Side-chain changes in a minibinder against an Enterobacteriaceae relaxase

The surface this binder covered on its target, a relaxase/mobilization nuclease domain-containing protein from Enterobacteriaceae, combined a largely nonpolar patch of helix and sheet with an exposed strand edge and lysine-rich loops. All structures and outcomes here were computed, and none came from a binding experiment.

Target: LPVMSESGRVWTGDEILEAKEHMIDRANDPQHVMNDKGKENKKITQNIVFSPPVSAKVKPEDLLESVRKTMQKKYPNHRFVLGYHCDKKEHPHVHVVFRIRDNDGKRADIREKDLREIRTGFCEELKLKGYD

Starting binder, 83 residues: QEYDNYKVDAAAVFMLELQMLLASDNFGPNVKVTLTIKENKDGDKVASAKVVDLDDGDEEKFSMTMSDEGAEIAKKLFKKYLQ

The two are predicted to dock like this:
């Protein structure tokens, strides 16, 4: 089963362990800090779902690329993976699993302002590909 | 239906998120992992995972909508690697 990374790399089902190592990579996490219980103390992933307007009929490859570019531009030092699903009402969704700690160990703080910027960037990427 | 570069499967992303959570430092070695698969009212499969640290009660959970085939794959992978 394929997943797509922030750089557009695709792992198939036999390669899922490589995708796991990409997302967990502690060698690029120099500010990893544990609390007194030996725990990181905070959420490590953020799940984000993108859905285009129903009438836009966005092709799967264009939807994935629009999401990837949006997230990459805002979070260029973060790792994430994308998964596509089209529900039985034919509404496509892209699920993003976003690593909260960037490659320097710094945590993202995703606020409502950031969510608005993400939505705006997503719409802009779709427009660049000819969608409304 | 064939998987190609443009049909990235939500089931794989779901299982990857579960594996990331289990590999994190947020959970010790004594954990309980539960997979639940339901149908929503539109007939789409919804997989839910719950991880509980049995030593301190910390828990995390998440869910993801997926295809019928994706849900079957998630169940098989869960039984193979997590039970």
């Amino acid at each position: 089963l394929p997943v797509m990374s922030e750089s557009g790399r695709v792992w198939t089902g036999d390669e899922i362990l490589e995708a796991k190592e990409h997302m967990i990579d502690r060698a690029n996490d120099p500010q990893h800090v544990m609390n007194d219980k030996g725990k990181e103390n905070k959420k490590i992933t953020q799940n984000i779902v993108f859905s285009p307007p129903v009438s836009a009929k966005v092709k799967p490859e264009d939807l994935l690329e629009s999401v990837r570019k949006t997230m990459q531009k805002k979070y260029p030092n973060h790792r994430f993976v994308l998964g596509y699903h089209c529900d039985k009402k034919e509404h496509p969704h892209v699920h993003v699993v976003f690593r909260i700690r960037d490659n320097d160990g710094k945590r993202a703080d995703i606020r409502e302002k950031d969510l608005r910027e993400i939505r705006t960037g997503f719409c802009e990427e779709l427009k660049l590909k000819g969608y409304d | 239906q064939e998987y190609d570069n443009y049909k990235v499967d939500a089931a794989a992303v779901f299982m990857l998120e579960l594996q990331m959570l289990l590999a994190s430092d947020n959970f010790g070695p004594n954990v309980k992992v539960t997979l639940t698969i339901k149908e929503n009212k539109d007939g789409d499969k919804v997989a839910s995972a719950k991880v509980v640290d049995l030593d301190d009660g910390d828990e995390e959970k998440f869910s993801m909508t997926m295809s019928d085939e994706g849900a079957e794959i998630a169940k098989k992978l869960f039984k193979k690697y997590l039970q």

The binder's second helix lay across the nonpolar patch, the loop before it paired with the backbone of target Tyr84, and several aspartates faced target lysines. Each mutant was built on, and compared with, the best design so far.

1. E60M was predicted to be neutral and was not kept. Binder Glu60, on the third strand, had only grazed target Lys43, whereas methionine rested against it. Salt bridges to target Arg26 and Lys39 disappeared elsewhere while contacts with Asn28 formed, so the gains and losses may have cancelled.

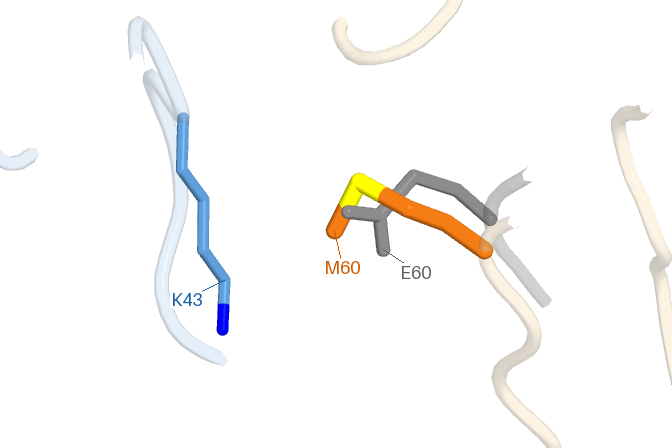
E60M beside target Lys43, with the old side chain gray, the new one orange and target residues blue. These views use one predicted model apiece and draw its polar contacts as dashes; the text follows the consensus of the predictions, so the two can differ.

2. E17Q made no real difference to the prediction and was set aside. Like the glutamate, binder Gln17 in the second helix hydrogen-bonded to target Thr45 and Asn47 and touched Val97. These partners are uncharged, which probably explains why an amide could stand in for a carboxylate.

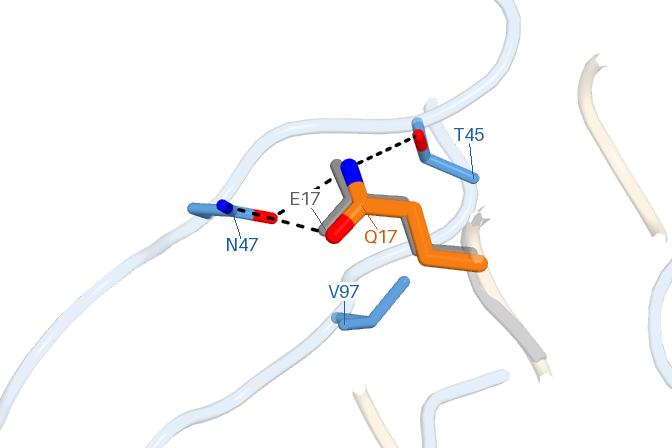
E17Q with target Thr45, Asn47 and Val97.

3. L16W came out far behind in the prediction. Binder Leu16, in the second helix, had nestled against target Ala19, Lys20 and Val81, but the mutant could not be placed reliably on the target. The indole ring was probably too bulky for a space that suited leucine.

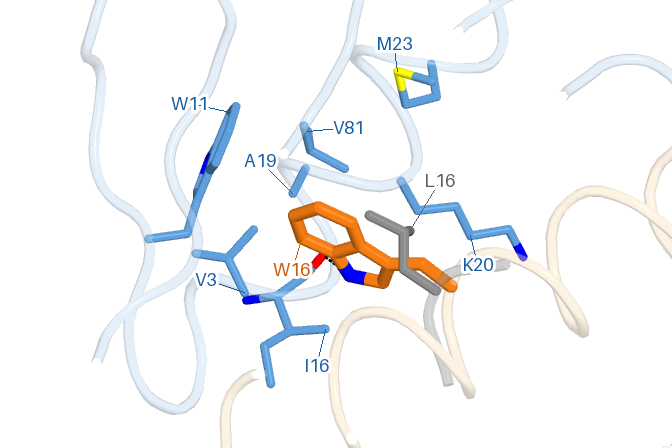
L16W amid target Ile16, Ala19, Lys20, Met23 and Val81.

4. With Y6F and S67K together, the modelled interface deteriorated. Binder Tyr6, in the first helix, had been at the fringe of target Pro60 and Leu64, and loop residue Ser67 only just reached target His85. No dependable binding mode emerged, and such faint contacts did not reveal which change was responsible.

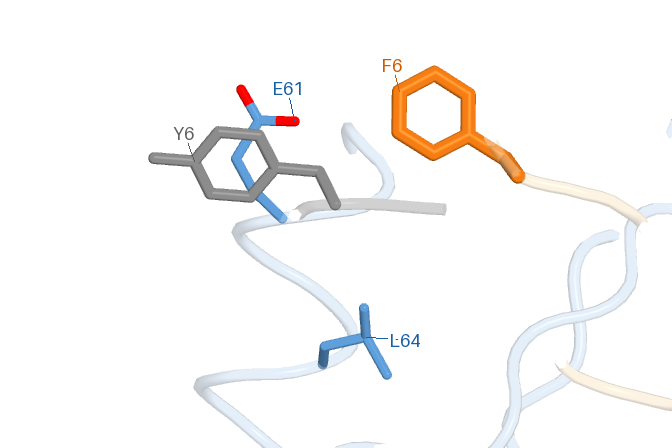
Y6F near target Glu61 and Leu64, with the mutant overlaid on the earlier design's pose.

5. D44E came out level in the prediction, so aspartate stayed. Binder Asp44, on the second strand, hydrogen-bonded to the backbone of target Lys88 despite lying near the like-charged Asp87. The longer glutamate kept that bond, eased the close approach of charges and added a hydrogen bond to target His85. Binder Ala10 lost its backbone bond to target Tyr84, perhaps offsetting the gain.

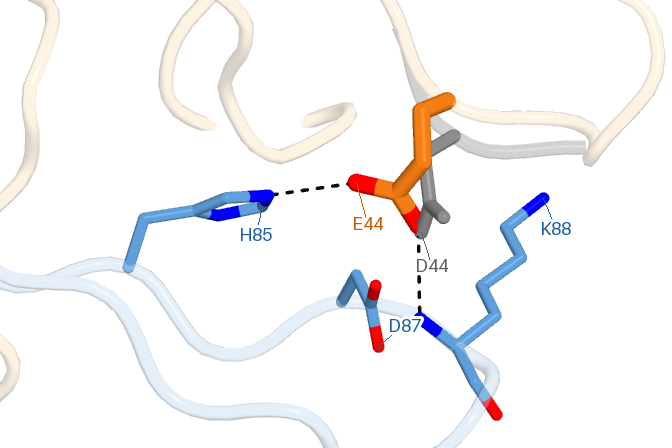
D44E with target His85, Asp87 and Lys88.

6. The pair V8F and M66F was predicted to be neutral and was dropped. Binder Val8, in the loop before the second helix, had contacted target Pro2, Val3, Leu64 and Gly83 and paired with the Tyr84 backbone. Phenylalanine lay against only Pro2 and Tyr84, without that pairing. On the binder's third strand, Phe66 skimmed target His85 just as methionine had. New contacts elsewhere, including binder Met15 with target Ile16, may have compensated.

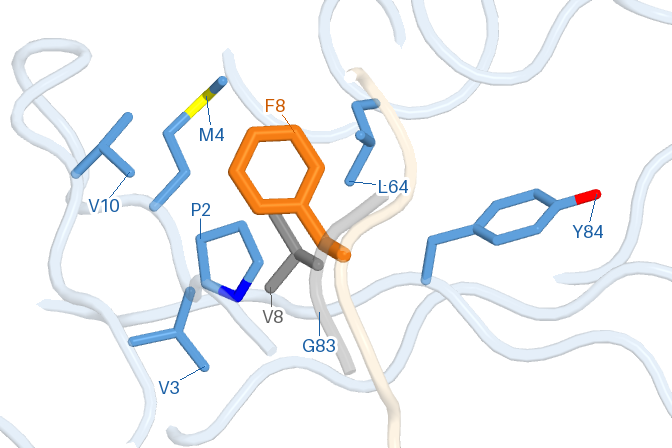
V8F among target Pro2, Val3, Leu64, Gly83 and Tyr84.

7. V13A improved the modelled interface and became the best design so far. Binder Val13, in the second helix, had pressed on target Val3, Val81, Leu82, Gly83 and Val97, while alanine made only light contact there. Binder Glu17 and Asn26, however, now lay against target Thr45 and Ile44, respectively. Removing the branched side chain may have let the helix seat more comfortably, and alanine also favors helical structure.

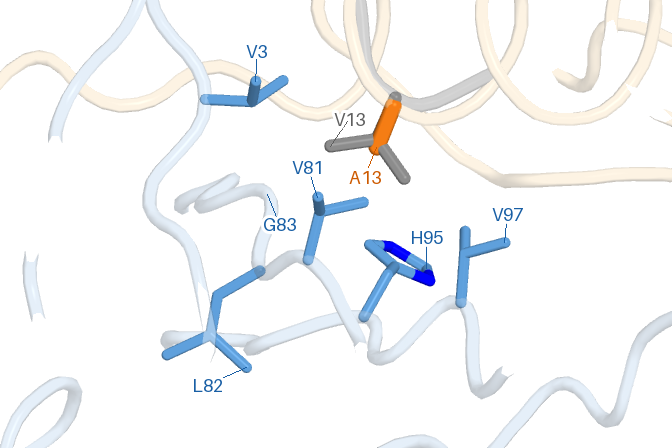
V13A facing target Val3, Val81, Leu82, Gly83 and Val97.

8. S67G came out ahead in the prediction and was carried forward with V13A. The backbone of binder Ser67, in the loop after the third strand, had by then formed a hydrogen bond to target His85, which glycine merely brushed. Elsewhere, binder Asn26 and Phe27 gained contact with target Lys42, and binder Asp25 moved away from the like-charged target Glu40. Glycine's backbone freedom may have allowed this adjustment.

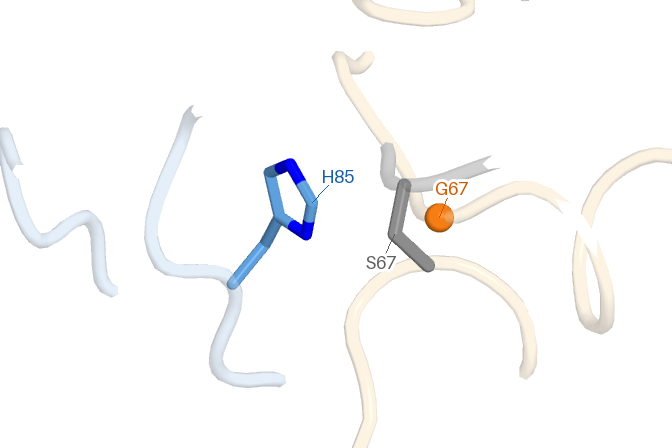
S67G beside target His85.

9. A23S left the modelled interface about as good as before and was not retained. Binder Ala23, at the end of the second helix, scarcely reached target Ile24. Serine hydrogen-bonded to target Lys20 and made a backbone bond to Arg26. Such bonds at an interface's rim compete with water, which could explain the lack of benefit.

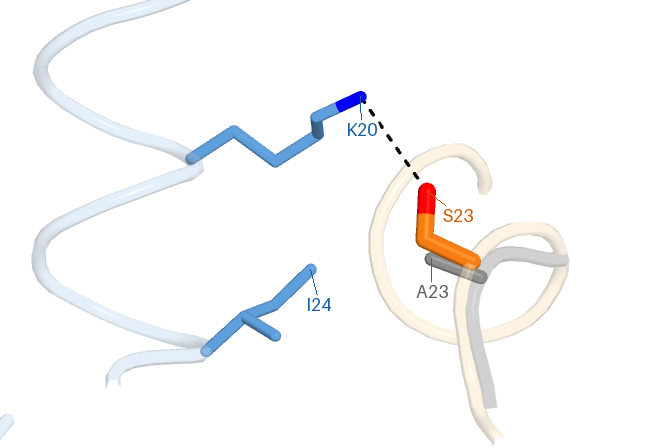
A23S with target Lys20 and Ile24.

10. L16N combined with M66Y was predicted to be strongly deleterious, and no credible complex was obtained. Binder Leu16 had filled the space by target Ala19, Lys20 and Val81, where a short polar amide would be a poor match. Binder Met66 had hardly touched target His85, but its replacement could also have done the damage.

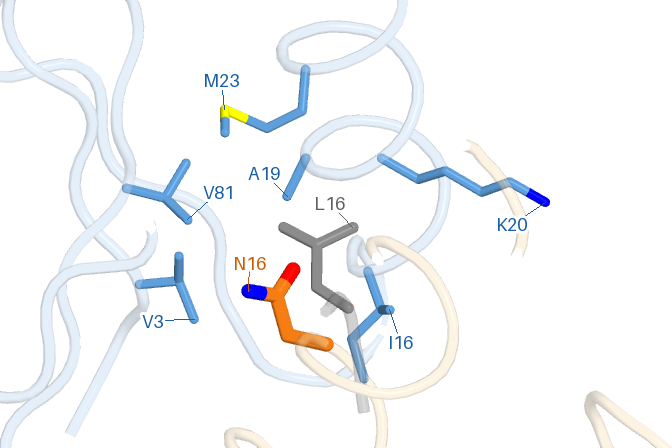
L16N amid target Ile16, Ala19, Lys20, Met23 and Val81.

11. M66F alone made the modelled interface deteriorate sharply. The mutant had no well-defined position on the target, a result that the marginal contact between binder Met66 and target His85 did not explain. The same change had been tolerated alongside V8F, before V13A and S67G, so its effect seemed to depend on the surrounding sequence.

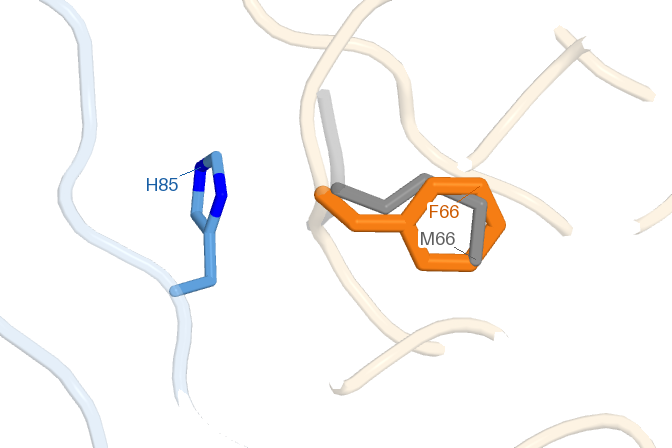
M66F beside target His85.

12. D56G fell far behind in the prediction. Binder Asp56, in the loop between the second and third strands, had formed a salt bridge with target Lys42, whereas glycine made no lasting contact. The binder shifted, and its Asp53 also lost a bridge to Lys42. The acidic cluster probably helped anchor this side, although glycine may also have loosened the loop.

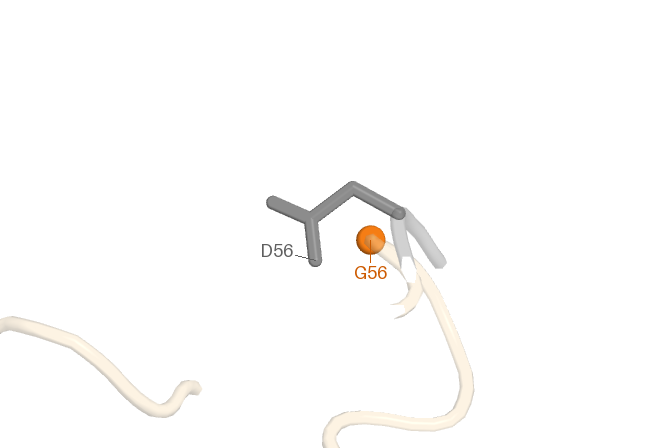
D56G, with the old binder overlaid on the new pose and no target residue near enough to draw.

13. N5K together with E17Q was predicted to be beneficial, and both changes joined the best design so far. In the binder's first helix, position 5 traded faint contact with target Pro60 and Glu61 for faint contact with Val10. Binder Gln17 kept the hydrogen bonds to target Thr45 and Asn47, while binder Ser24 and Asn26 settled against target Ile44. E17Q had been neutral on the starting sequence and N5K was never tried alone, so the credit could not be divided.

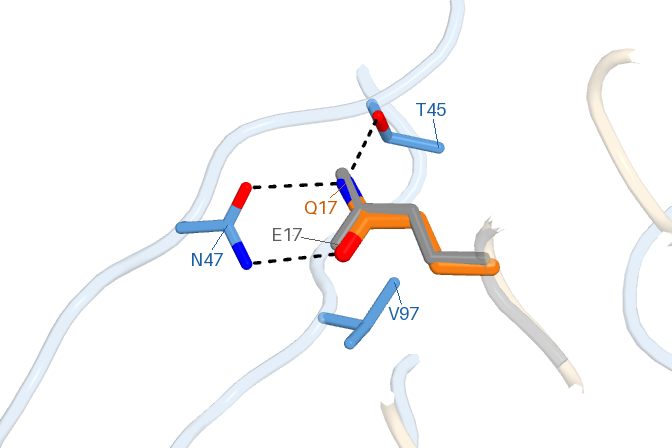
E17Q with target Thr45, Asn47 and Val97.

14. With M15Y and N26H, the modelled interface deteriorated greatly. Binder Tyr15, in the second helix, reached target Ile16, where methionine had only skirted Leu1. In the following loop, His26 kept asparagine's contact with target Lys42 and added hydrogen bonds to Lys39 and Glu40, but left Ile44. Binder Asp53 and Asp56 lost their bridges to target Lys42, and binder Met20 parted from target Ile24. Those losses plausibly outweighed the gains, though neither change could be singled out.

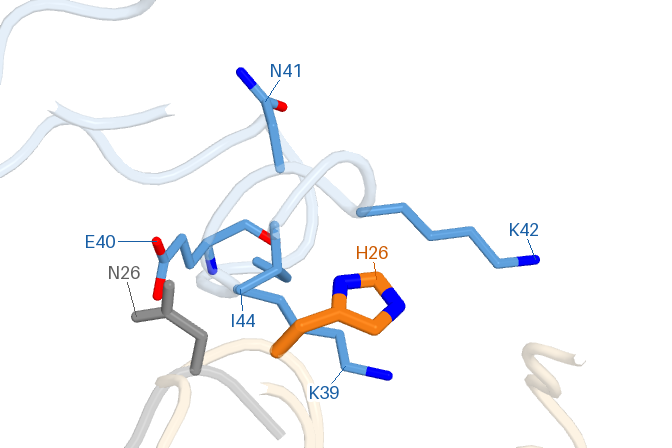
N26H along target Lys39, Glu40, Asn41, Lys42 and Ile44.

15. E60Q was predicted to be highly deleterious. In this background, binder Glu60 lay against target Lys43 and hydrogen-bonded to the Ile44 and Thr45 backbone and the Thr45 side chain. Glutamine gave up that network and turned to target Lys42. A carboxylate accepts hydrogen bonds through both oxygens, so the amide was probably an incomplete substitute. The network had been absent when E60M proved neutral, which could reconcile the two results.

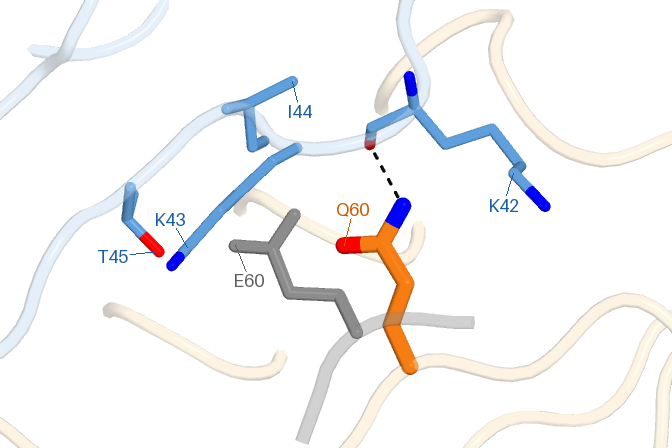
E60Q with target Lys42, Lys43, Ile44 and Thr45.

16. D9S came out behind in the prediction. Binder Asp9, just before the second helix, had lain against target Leu1 and paired with the Pro2 backbone. Serine kept neither interaction, and neighboring binder Val8 lost contact with target Pro2 and Leu64. Since the missing bond was between backbones, aspartate probably helped by holding the loop in shape.

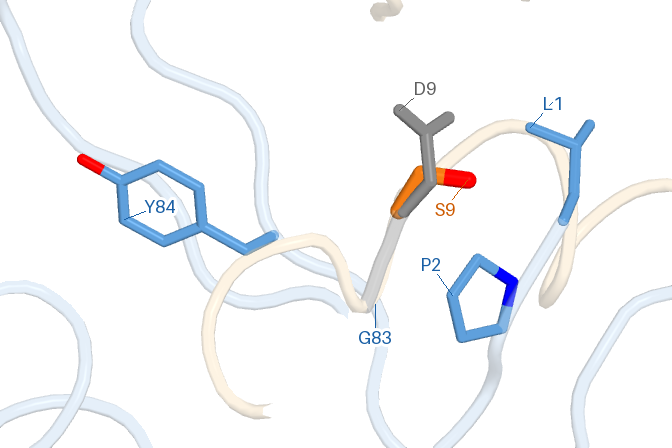
D9S near target Leu1, Pro2, Gly83 and Tyr84.

17. D44R put the mutant far behind in the prediction. Binder Arg44 replaced the charge conflict with target Asp87 with a salt bridge and also touched His93. However, it lost the hydrogen bond to the target Lys88 backbone that both aspartate and glutamate had made, and binder Asn26 came away from target Lys42 and Ile44. That backbone bond apparently mattered more than matching the nearest charge.

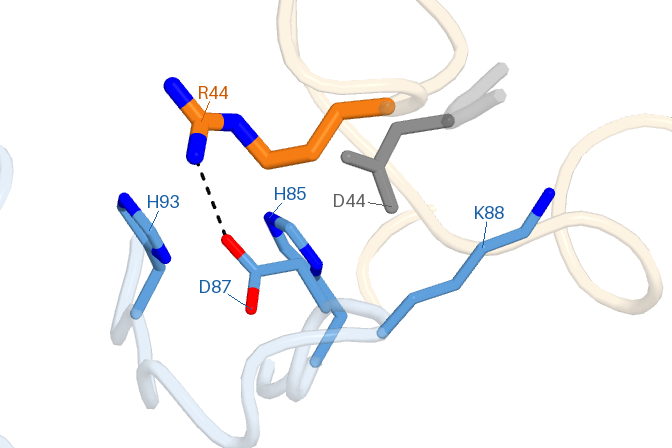
D44R with target His85, Asp87, Lys88 and His93.

18. G67S, which restored the original serine, made the modelled interface deteriorate severely. In this background both residues hydrogen-bonded to target His85 through the binder backbone. With serine, though, binder Asp44 lost its side-on contact with target Lys88, and binder Asp53 and Asp56 lost their bridges to target Lys42. As with S67G, glycine seemed to act by letting other parts of the binder fit.

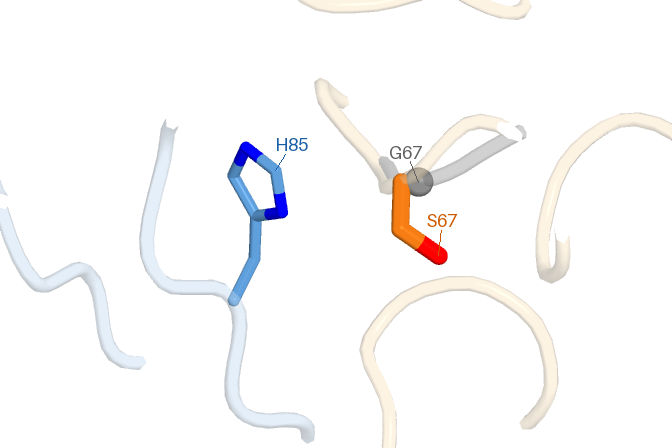
G67S beside target His85.

The best design overall carried N5K, V13A, E17Q and S67G. It came out far ahead of the start in the prediction, with a confidently modelled interface.

Final binder: QEYDKYKVDAAAAFMLQLQMLLASDNFGPNVKVTLTIKENKDGDKVASAKVVDLDDGDEEKFSMTMGDEGAEIAKKLFKKYLQ

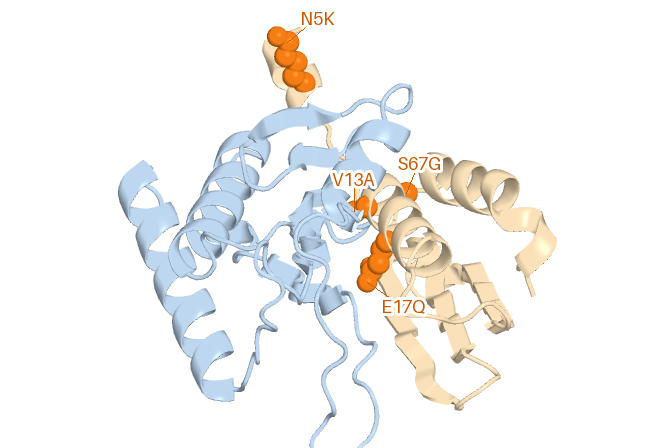
The final complex, with the target pale blue, the binder pale orange and side chains that differ from the start as orange spheres.

For this target, the predictions favored a helix with moderately sized nonpolar side chains: binder Leu16 against target Ala19, Lys20 and Val81, and binder Met20 against target Met23 and Ile24. Binder position 13 did better with alanine than valine, and position 17 could use glutamine or glutamate to hydrogen-bond with target Thr45 and Asn47. Binder Val8, Asp9 and Ala10 supplied backbone pairing with target Pro2 and Tyr84.

Around that center, the predictions favored acidic binder side chains at 44 for the target Lys88 backbone, at 56 for target Lys42, and at 60 for target Ile44 and Thr45, together with glycine at binder position 67. They argued against tryptophan at 16, serine at 9 or 67, arginine at 44, glycine at 56, glutamine at 60 and, in the improved background, phenylalanine at 66. A new hydrogen bond or salt bridge was no guarantee of better predicted binding, particularly when existing contacts were lost along the way.